A proline, set in a loop between a methionine and an aspartate, marks this site on a bacterial VOC domain-containing protein. The binder is an antibody Fv. All structures and outcomes here are computed from modelled interfaces, not measured.

Target: MDRAYKPQGYSSVSPYVVANGAQSVIDFLVESFDARQTRRYDMPDGSIMHAEVQIDDTVVMIADGGDGNPAFPIWLHVYVPDVDSSYRRALEAGGLAVDEPKEREGDPDRRGGVKDPAGNTWWIATQVS

Starting design: VH: EVQLVQSGAEVKKPGESLKISCKGSGYTSRYYVVAWVRQMPGKGLEWMGMIFIYASATRYSPSFQGQVTISADKSITTAYLQWSSLKASDTAMYYCARLDVGFAYERYYWGQGTLVTVSS VL: DIVMTQTPLSSPVTLGQPASISCRSSQSLVDSDGNIRLSWLQQRPGQPPRLLIYKASDRASGVPDRFSGSGAGTDFTLKISRVEAEDVGVYYCMQDLNGLWTFGGGTKVEIK

Binder residues carry HC (heavy chain) or LC (light chain), and unprefixed residues are the target's. Numbering is sequential along each chain. The incumbent is the best design so far.

HC Phe103, in CDR-H3, rests against Tyr16 and hydrogen-bonds through its backbone to Arg39. Does HC F103L make the association less stable?

Result: Yes, it is predicted to become far less stable, and the starting design stays. The variant cannot be placed reliably on the target. Leucine may be a poor substitute for a flat ring against Tyr16.

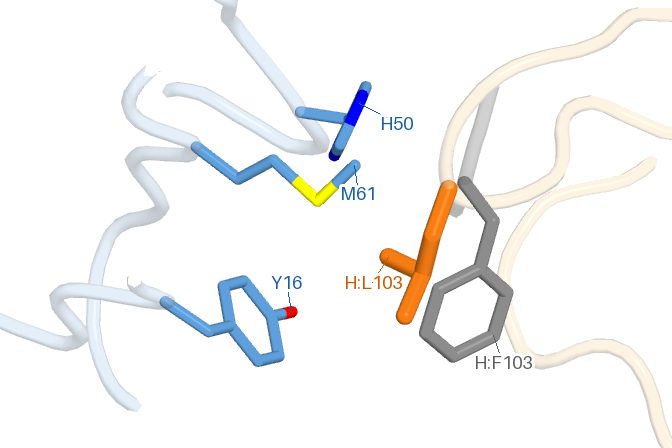
HC F103L near Tyr16, His50 and Met61, with the old side chain gray, the new one orange and target residues blue. Dashes in these pictures mark polar contacts in a single prediction; the text follows the consensus of the predictions, so the two can differ.

HC Thr58, in CDR-H2, only grazes Pro44. What is the expected binding outcome of HC T58V?

Result: Likely comparable to the incumbent, which stays. Valine grazes Pro44 too, suggesting that the threonine hydroxyl contributes little.

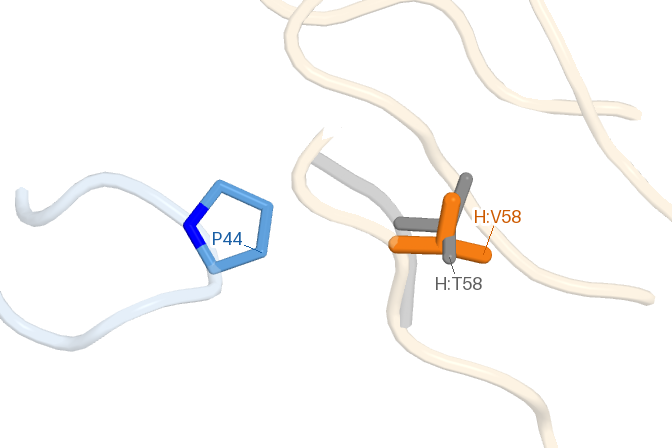
HC T58V beside Pro44.

In CDR-H2, HC Phe52 lies against Met43 and Pro44, while HC Ala55 has no lasting contact. Is HC F52Y with HC A55R predicted to be an improvement?

Result: Yes, an improvement, and both replacements carry forward. HC Tyr52 keeps the old contacts and adds Met49. HC Arg55 lies along Met43, forms a salt bridge with Asp45, and hydrogen-bonds to Ser47 and the Gly65 backbone. A long, positive side chain plausibly suits this acidic loop, though this design cannot apportion the credit.

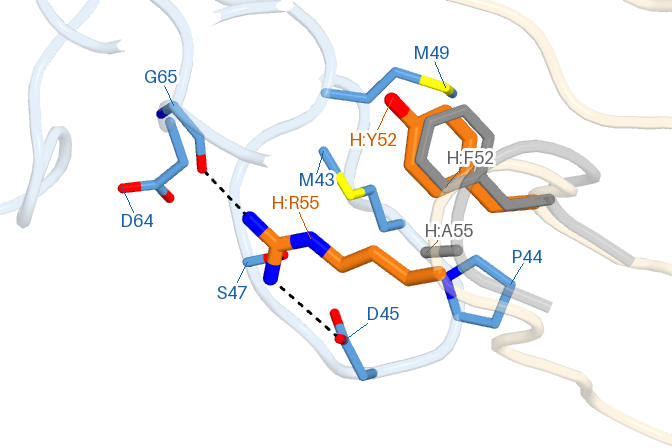
HC F52Y and HC A55R with Met43, Pro44, Asp45, Ser47, Met49 and Gly65.

LC Asp31, in CDR-L1, makes no consistent target contact. Is LC D31H likely to gain or lose affinity?

Result: Likely to gain affinity, so this becomes the incumbent. The histidine settles against Arg40, which LC Asp33 now also leans on, although its hydrogen bond to Gln37 goes. LC Arg37 gains a bond to the Arg40 backbone. A ring may offer the arginine a broader surface than aspartate can.

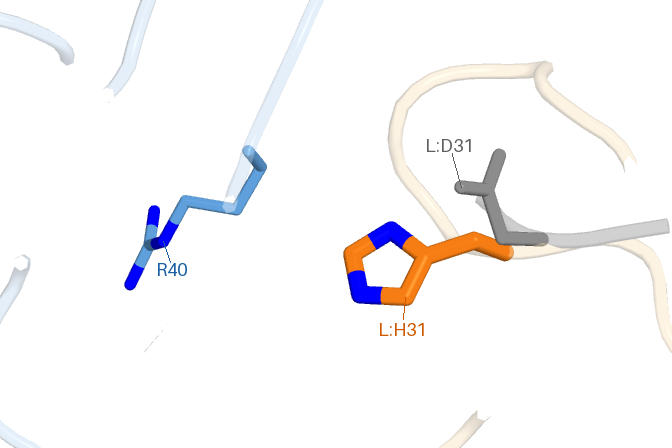
LC D31H beside Arg40.

HC Arg30, in CDR-H1, touches Gly68 and hydrogen-bonds to its backbone. Does HC R30N improve recognition of the target?

Result: No; predicted recognition is about the same, and the incumbent stays. Asparagine makes no lasting contact, while HC Tyr54 gains bonds to the Asp64 and Gly66 backbones. The arginine's contacts seem dispensable or compensated.

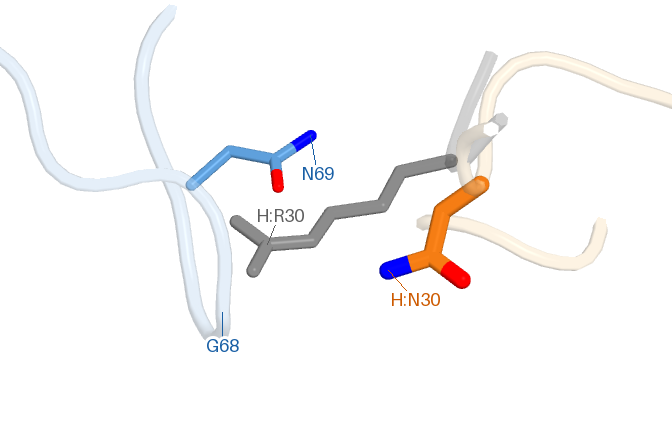
HC R30N near Gly68 and Asn69.

In CDR-H3, HC Gly102 brushes His50. HC Phe103 meets Tyr16 and Met61, its backbone bonding to Arg39 and His50. Does HC G102Q with HC F103L make the association less stable?

Result: Yes, the modelled association is less stable, and neither is kept. Glutamine reaches Tyr16, but leucine merely skims Arg39. The new contact apparently cannot make up for the missing ring and backbone bonds.

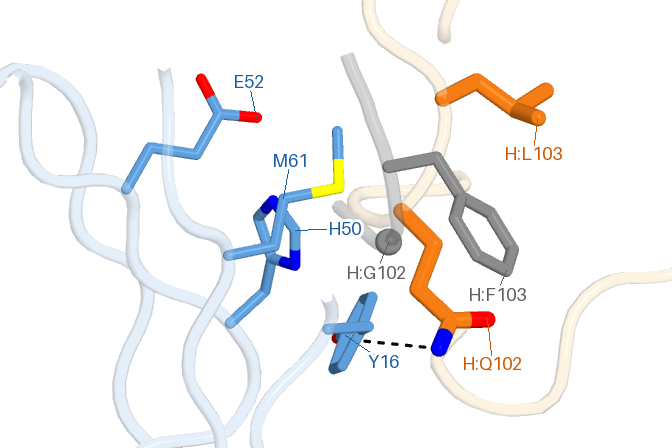
HC G102Q and HC F103L with Tyr16, His50, Glu52 and Met61.

HC Ala104, in CDR-H3, sits against Tyr10. How is HC A104G expected to bind relative to the incumbent?

Result: Likely comparably, so alanine stays. Glycine gives up Tyr10 and gains a backbone hydrogen bond to Glu52, perhaps an even trade.

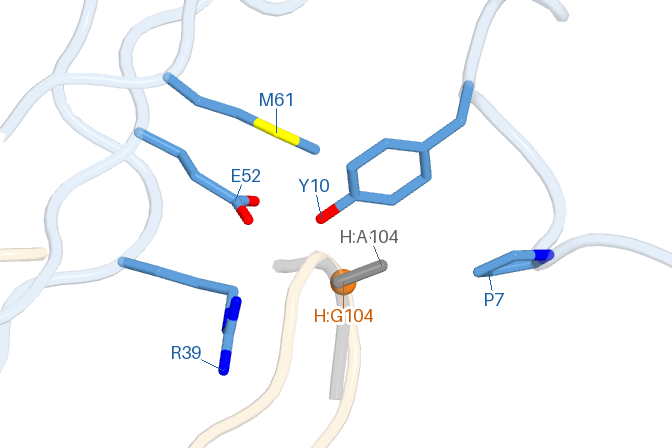
HC A104G with Pro7, Tyr10, Arg39, Glu52 and Met61.

HC Tyr31, in CDR-H1, contacts Tyr16, Met49 and Asn69, hydrogen-bonding to the last. Is HC Y31L predicted to improve on the incumbent?

Result: Yes, and it becomes the new incumbent. Leucine keeps Tyr16 and Met49 but releases Asn69. HC Tyr54 gains contact with Met43, Met49 and Ala63, while some contacts with Pro44 and Asp45 go. The smaller hydrophobic side chain may leave HC Tyr54 room to settle.

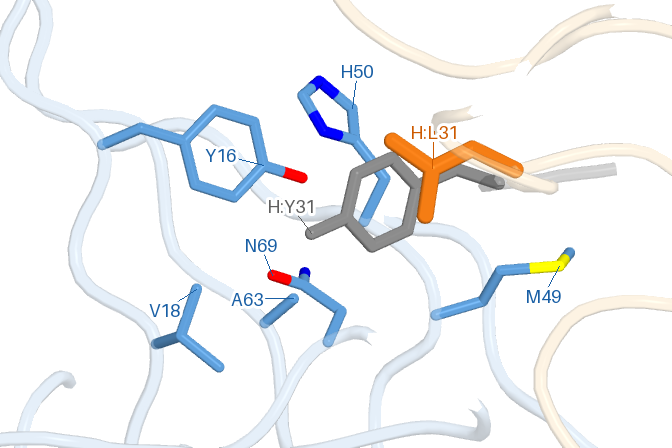
HC Y31L with Tyr16, Met49, Ala63 and Asn69.

HC Ile53, in CDR-H2, has only glancing contact with Asp67. Is HC I53P likely to gain or lose affinity?

Result: Likely to lose a great deal, so it is dropped. Proline finds no steady partner, and neighbouring HC Tyr54 loses Met43 and Met49. Proline restricts the backbone and removes its amide hydrogen, which may distort the loop.

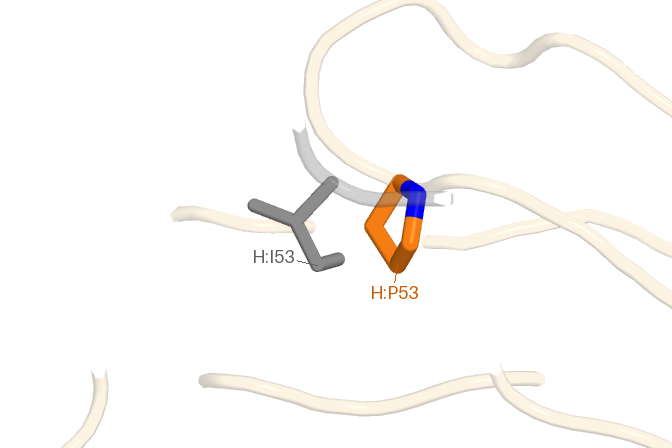
HC I53P, with no target residue close enough to draw.

HC Arg55 engages Met43, Asp45, Ser47 and the Gly65 backbone. Does HC R55A confer improved recognition?

Result: No, predicted recognition worsens sharply, and arginine stays. Alanine still touches Met43, but the salt bridge and hydrogen bonds vanish, and HC Tyr54 loses hydrophobic contacts. This reversal isolates the arginine, whose polar interactions probably anchor CDR-H2.

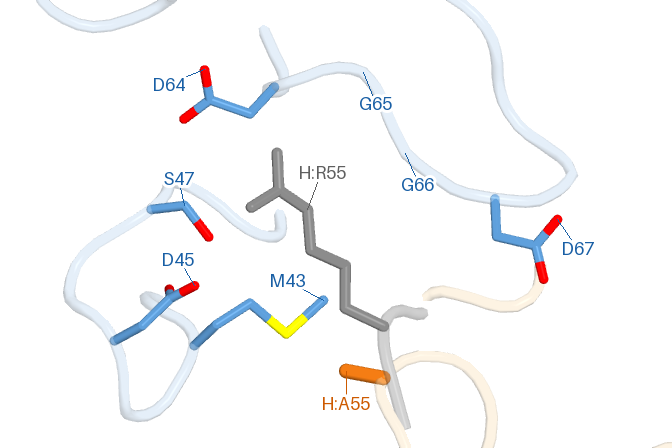
HC R55A with Met43, Asp45, Ser47 and Gly65.

HC Tyr54, in CDR-H2, covers Met43, Met49, Ala63 through Gly66, and Asn69. It hydrogen-bonds to Asn69 and the backbones of Asp64, Gly66 and Asp67. Does HC Y54H make the association less stable?

Result: Yes, computed stability falls, and the incumbent stays. Histidine retains the methionines and the Asp64 and Asp67 bonds but loses the rest. Its smaller ring probably cannot span the same surface.

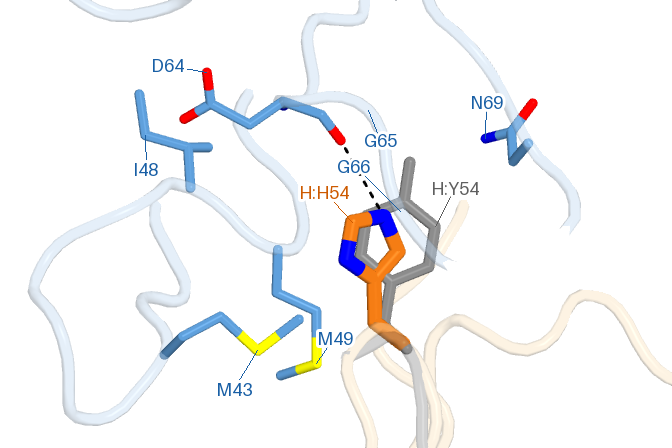
HC Y54H with Met43, Met49, Asp64, Gly66 and Asn69.

HC Arg30 now just brushes Asp67. LC Arg37, in CDR-L1, rests on Tyr41 and bonds to the Arg40 backbone. What binding outcome is expected from HC R30L with LC R37I?

Result: Likely severely impaired, and neither is kept. No reliable bound arrangement emerges, so contacts cannot explain the drop. Since HC position 30 tolerates asparagine, suspicion falls on losing LC Arg37, but neither replacement is tested alone.

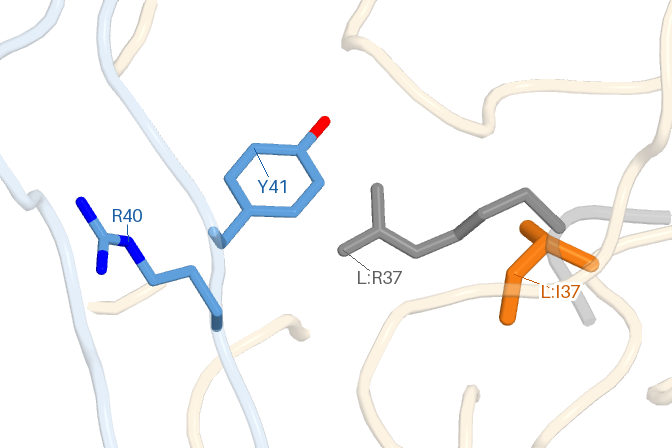
LC R37I beside Arg40 and Tyr41.

HC Phe103 contacts Tyr16 and bonds through its backbone to His50, while LC His31 lies against Arg40. Is HC F103L with LC H31E predicted to be an improvement?

Result: No, a large step backward, and the incumbent stays. Leucine scarcely reaches Arg39, and glutamate holds no contact despite a charge opposite to that of Arg40. HC F103L is damaging alone, so the glutamate's share is uncertain.

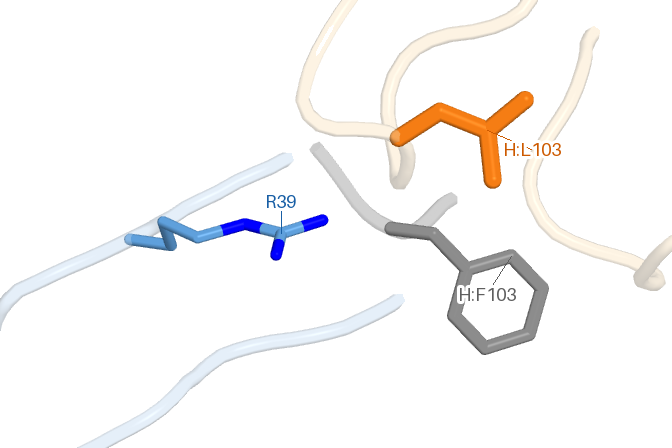
HC F103L near Arg39, with the old binder superimposed on the new arrangement.

HC Ala104 still sits against Tyr10. Is HC A104W likely to gain or lose affinity?

Result: Likely to lose much affinity, so alanine remains. Tryptophan reaches Pro7 as well as Tyr10, but HC Leu31 loses Tyr16 and HC Tyr54 loses the methionines. With glycine tolerated here, the likely problem is bulk shifting the binder.

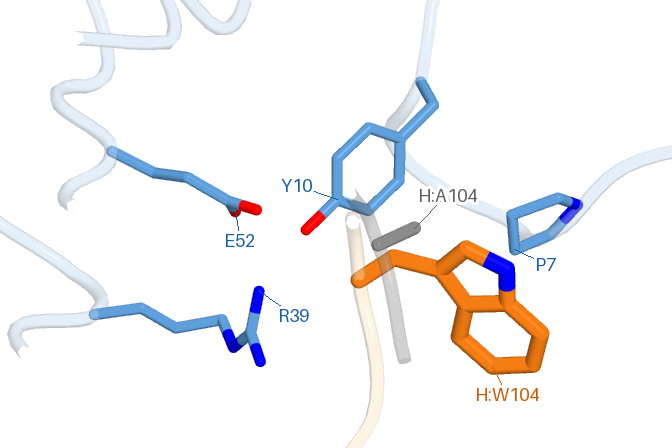
HC A104W with Pro7, Tyr10, Arg39 and Glu52.

HC Tyr105, in CDR-H3, leans on Pro7. Does HC Y105P improve recognition?

Result: No, modelled recognition worsens, and tyrosine stays. The Pro7 contact disappears, and HC Leu31 trades Tyr16 and Met49 for His50. Both the lost ring and a constrained backbone could contribute.

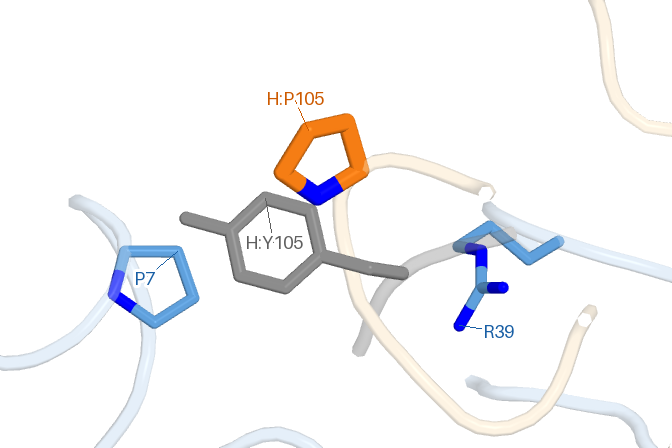
HC Y105P near Pro7 and Arg39.

Which design is best overall?

The incumbent carrying HC Y31L, HC F52Y, HC A55R and LC D31H. It is predicted to bind far better than the start, with a confidently modelled interface.

Final design: VH: EVQLVQSGAEVKKPGESLKISCKGSGYTSRLYVVAWVRQMPGKGLEWMGMIYIYRSATRYSPSFQGQVTISADKSITTAYLQWSSLKASDTAMYYCARLDVGFAYERYYWGQGTLVTVSS VL: DIVMTQTPLSSPVTLGQPASISCRSSQSLVHSDGNIRLSWLQQRPGQPPRLLIYKASDRASGVPDRFSGSGAGTDFTLKISRVEAEDVGVYYCMQDLNGLWTFGGGTKVEIK

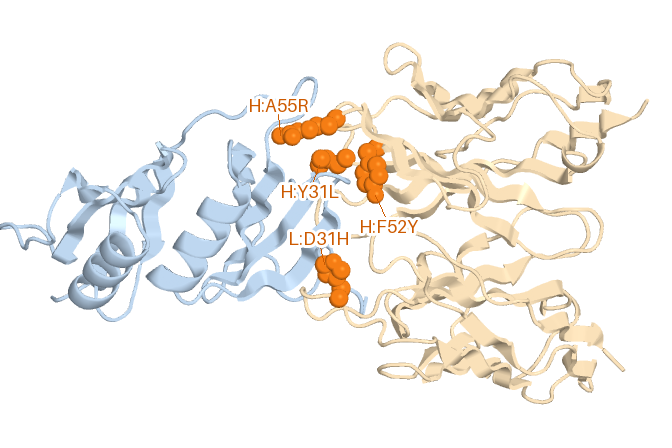
The final complex, with the target pale blue, the binder pale orange and side chains that differ from the start as orange spheres.

What does this target want from a binder?

In CDR-H2, the predictions favor a long, positive side chain, HC Arg55, reaching Asp45 and Ser47. Beside it they favor a large hydrogen-bonding ring, HC Tyr54, bridging the methionines and the stretch from Ala63 to Asn69. HC Tyr52 covers Pro44, though its own benefit is untested. Around Tyr16, they favor compact, hydrophobic HC Leu31 and aromatic HC Phe103, with a small residue at HC position 104 and HC Tyr105 against Pro7. Along Arg40 and Tyr41, they favor the ring of LC His31 over an acid, and probably LC Arg37.

They disfavor proline at HC positions 53 and 105, bulk at HC 104, leucine at HC 103, and the shorter side chains tried at HC 54 and 55. A new local contact seems worth little if it unseats these others.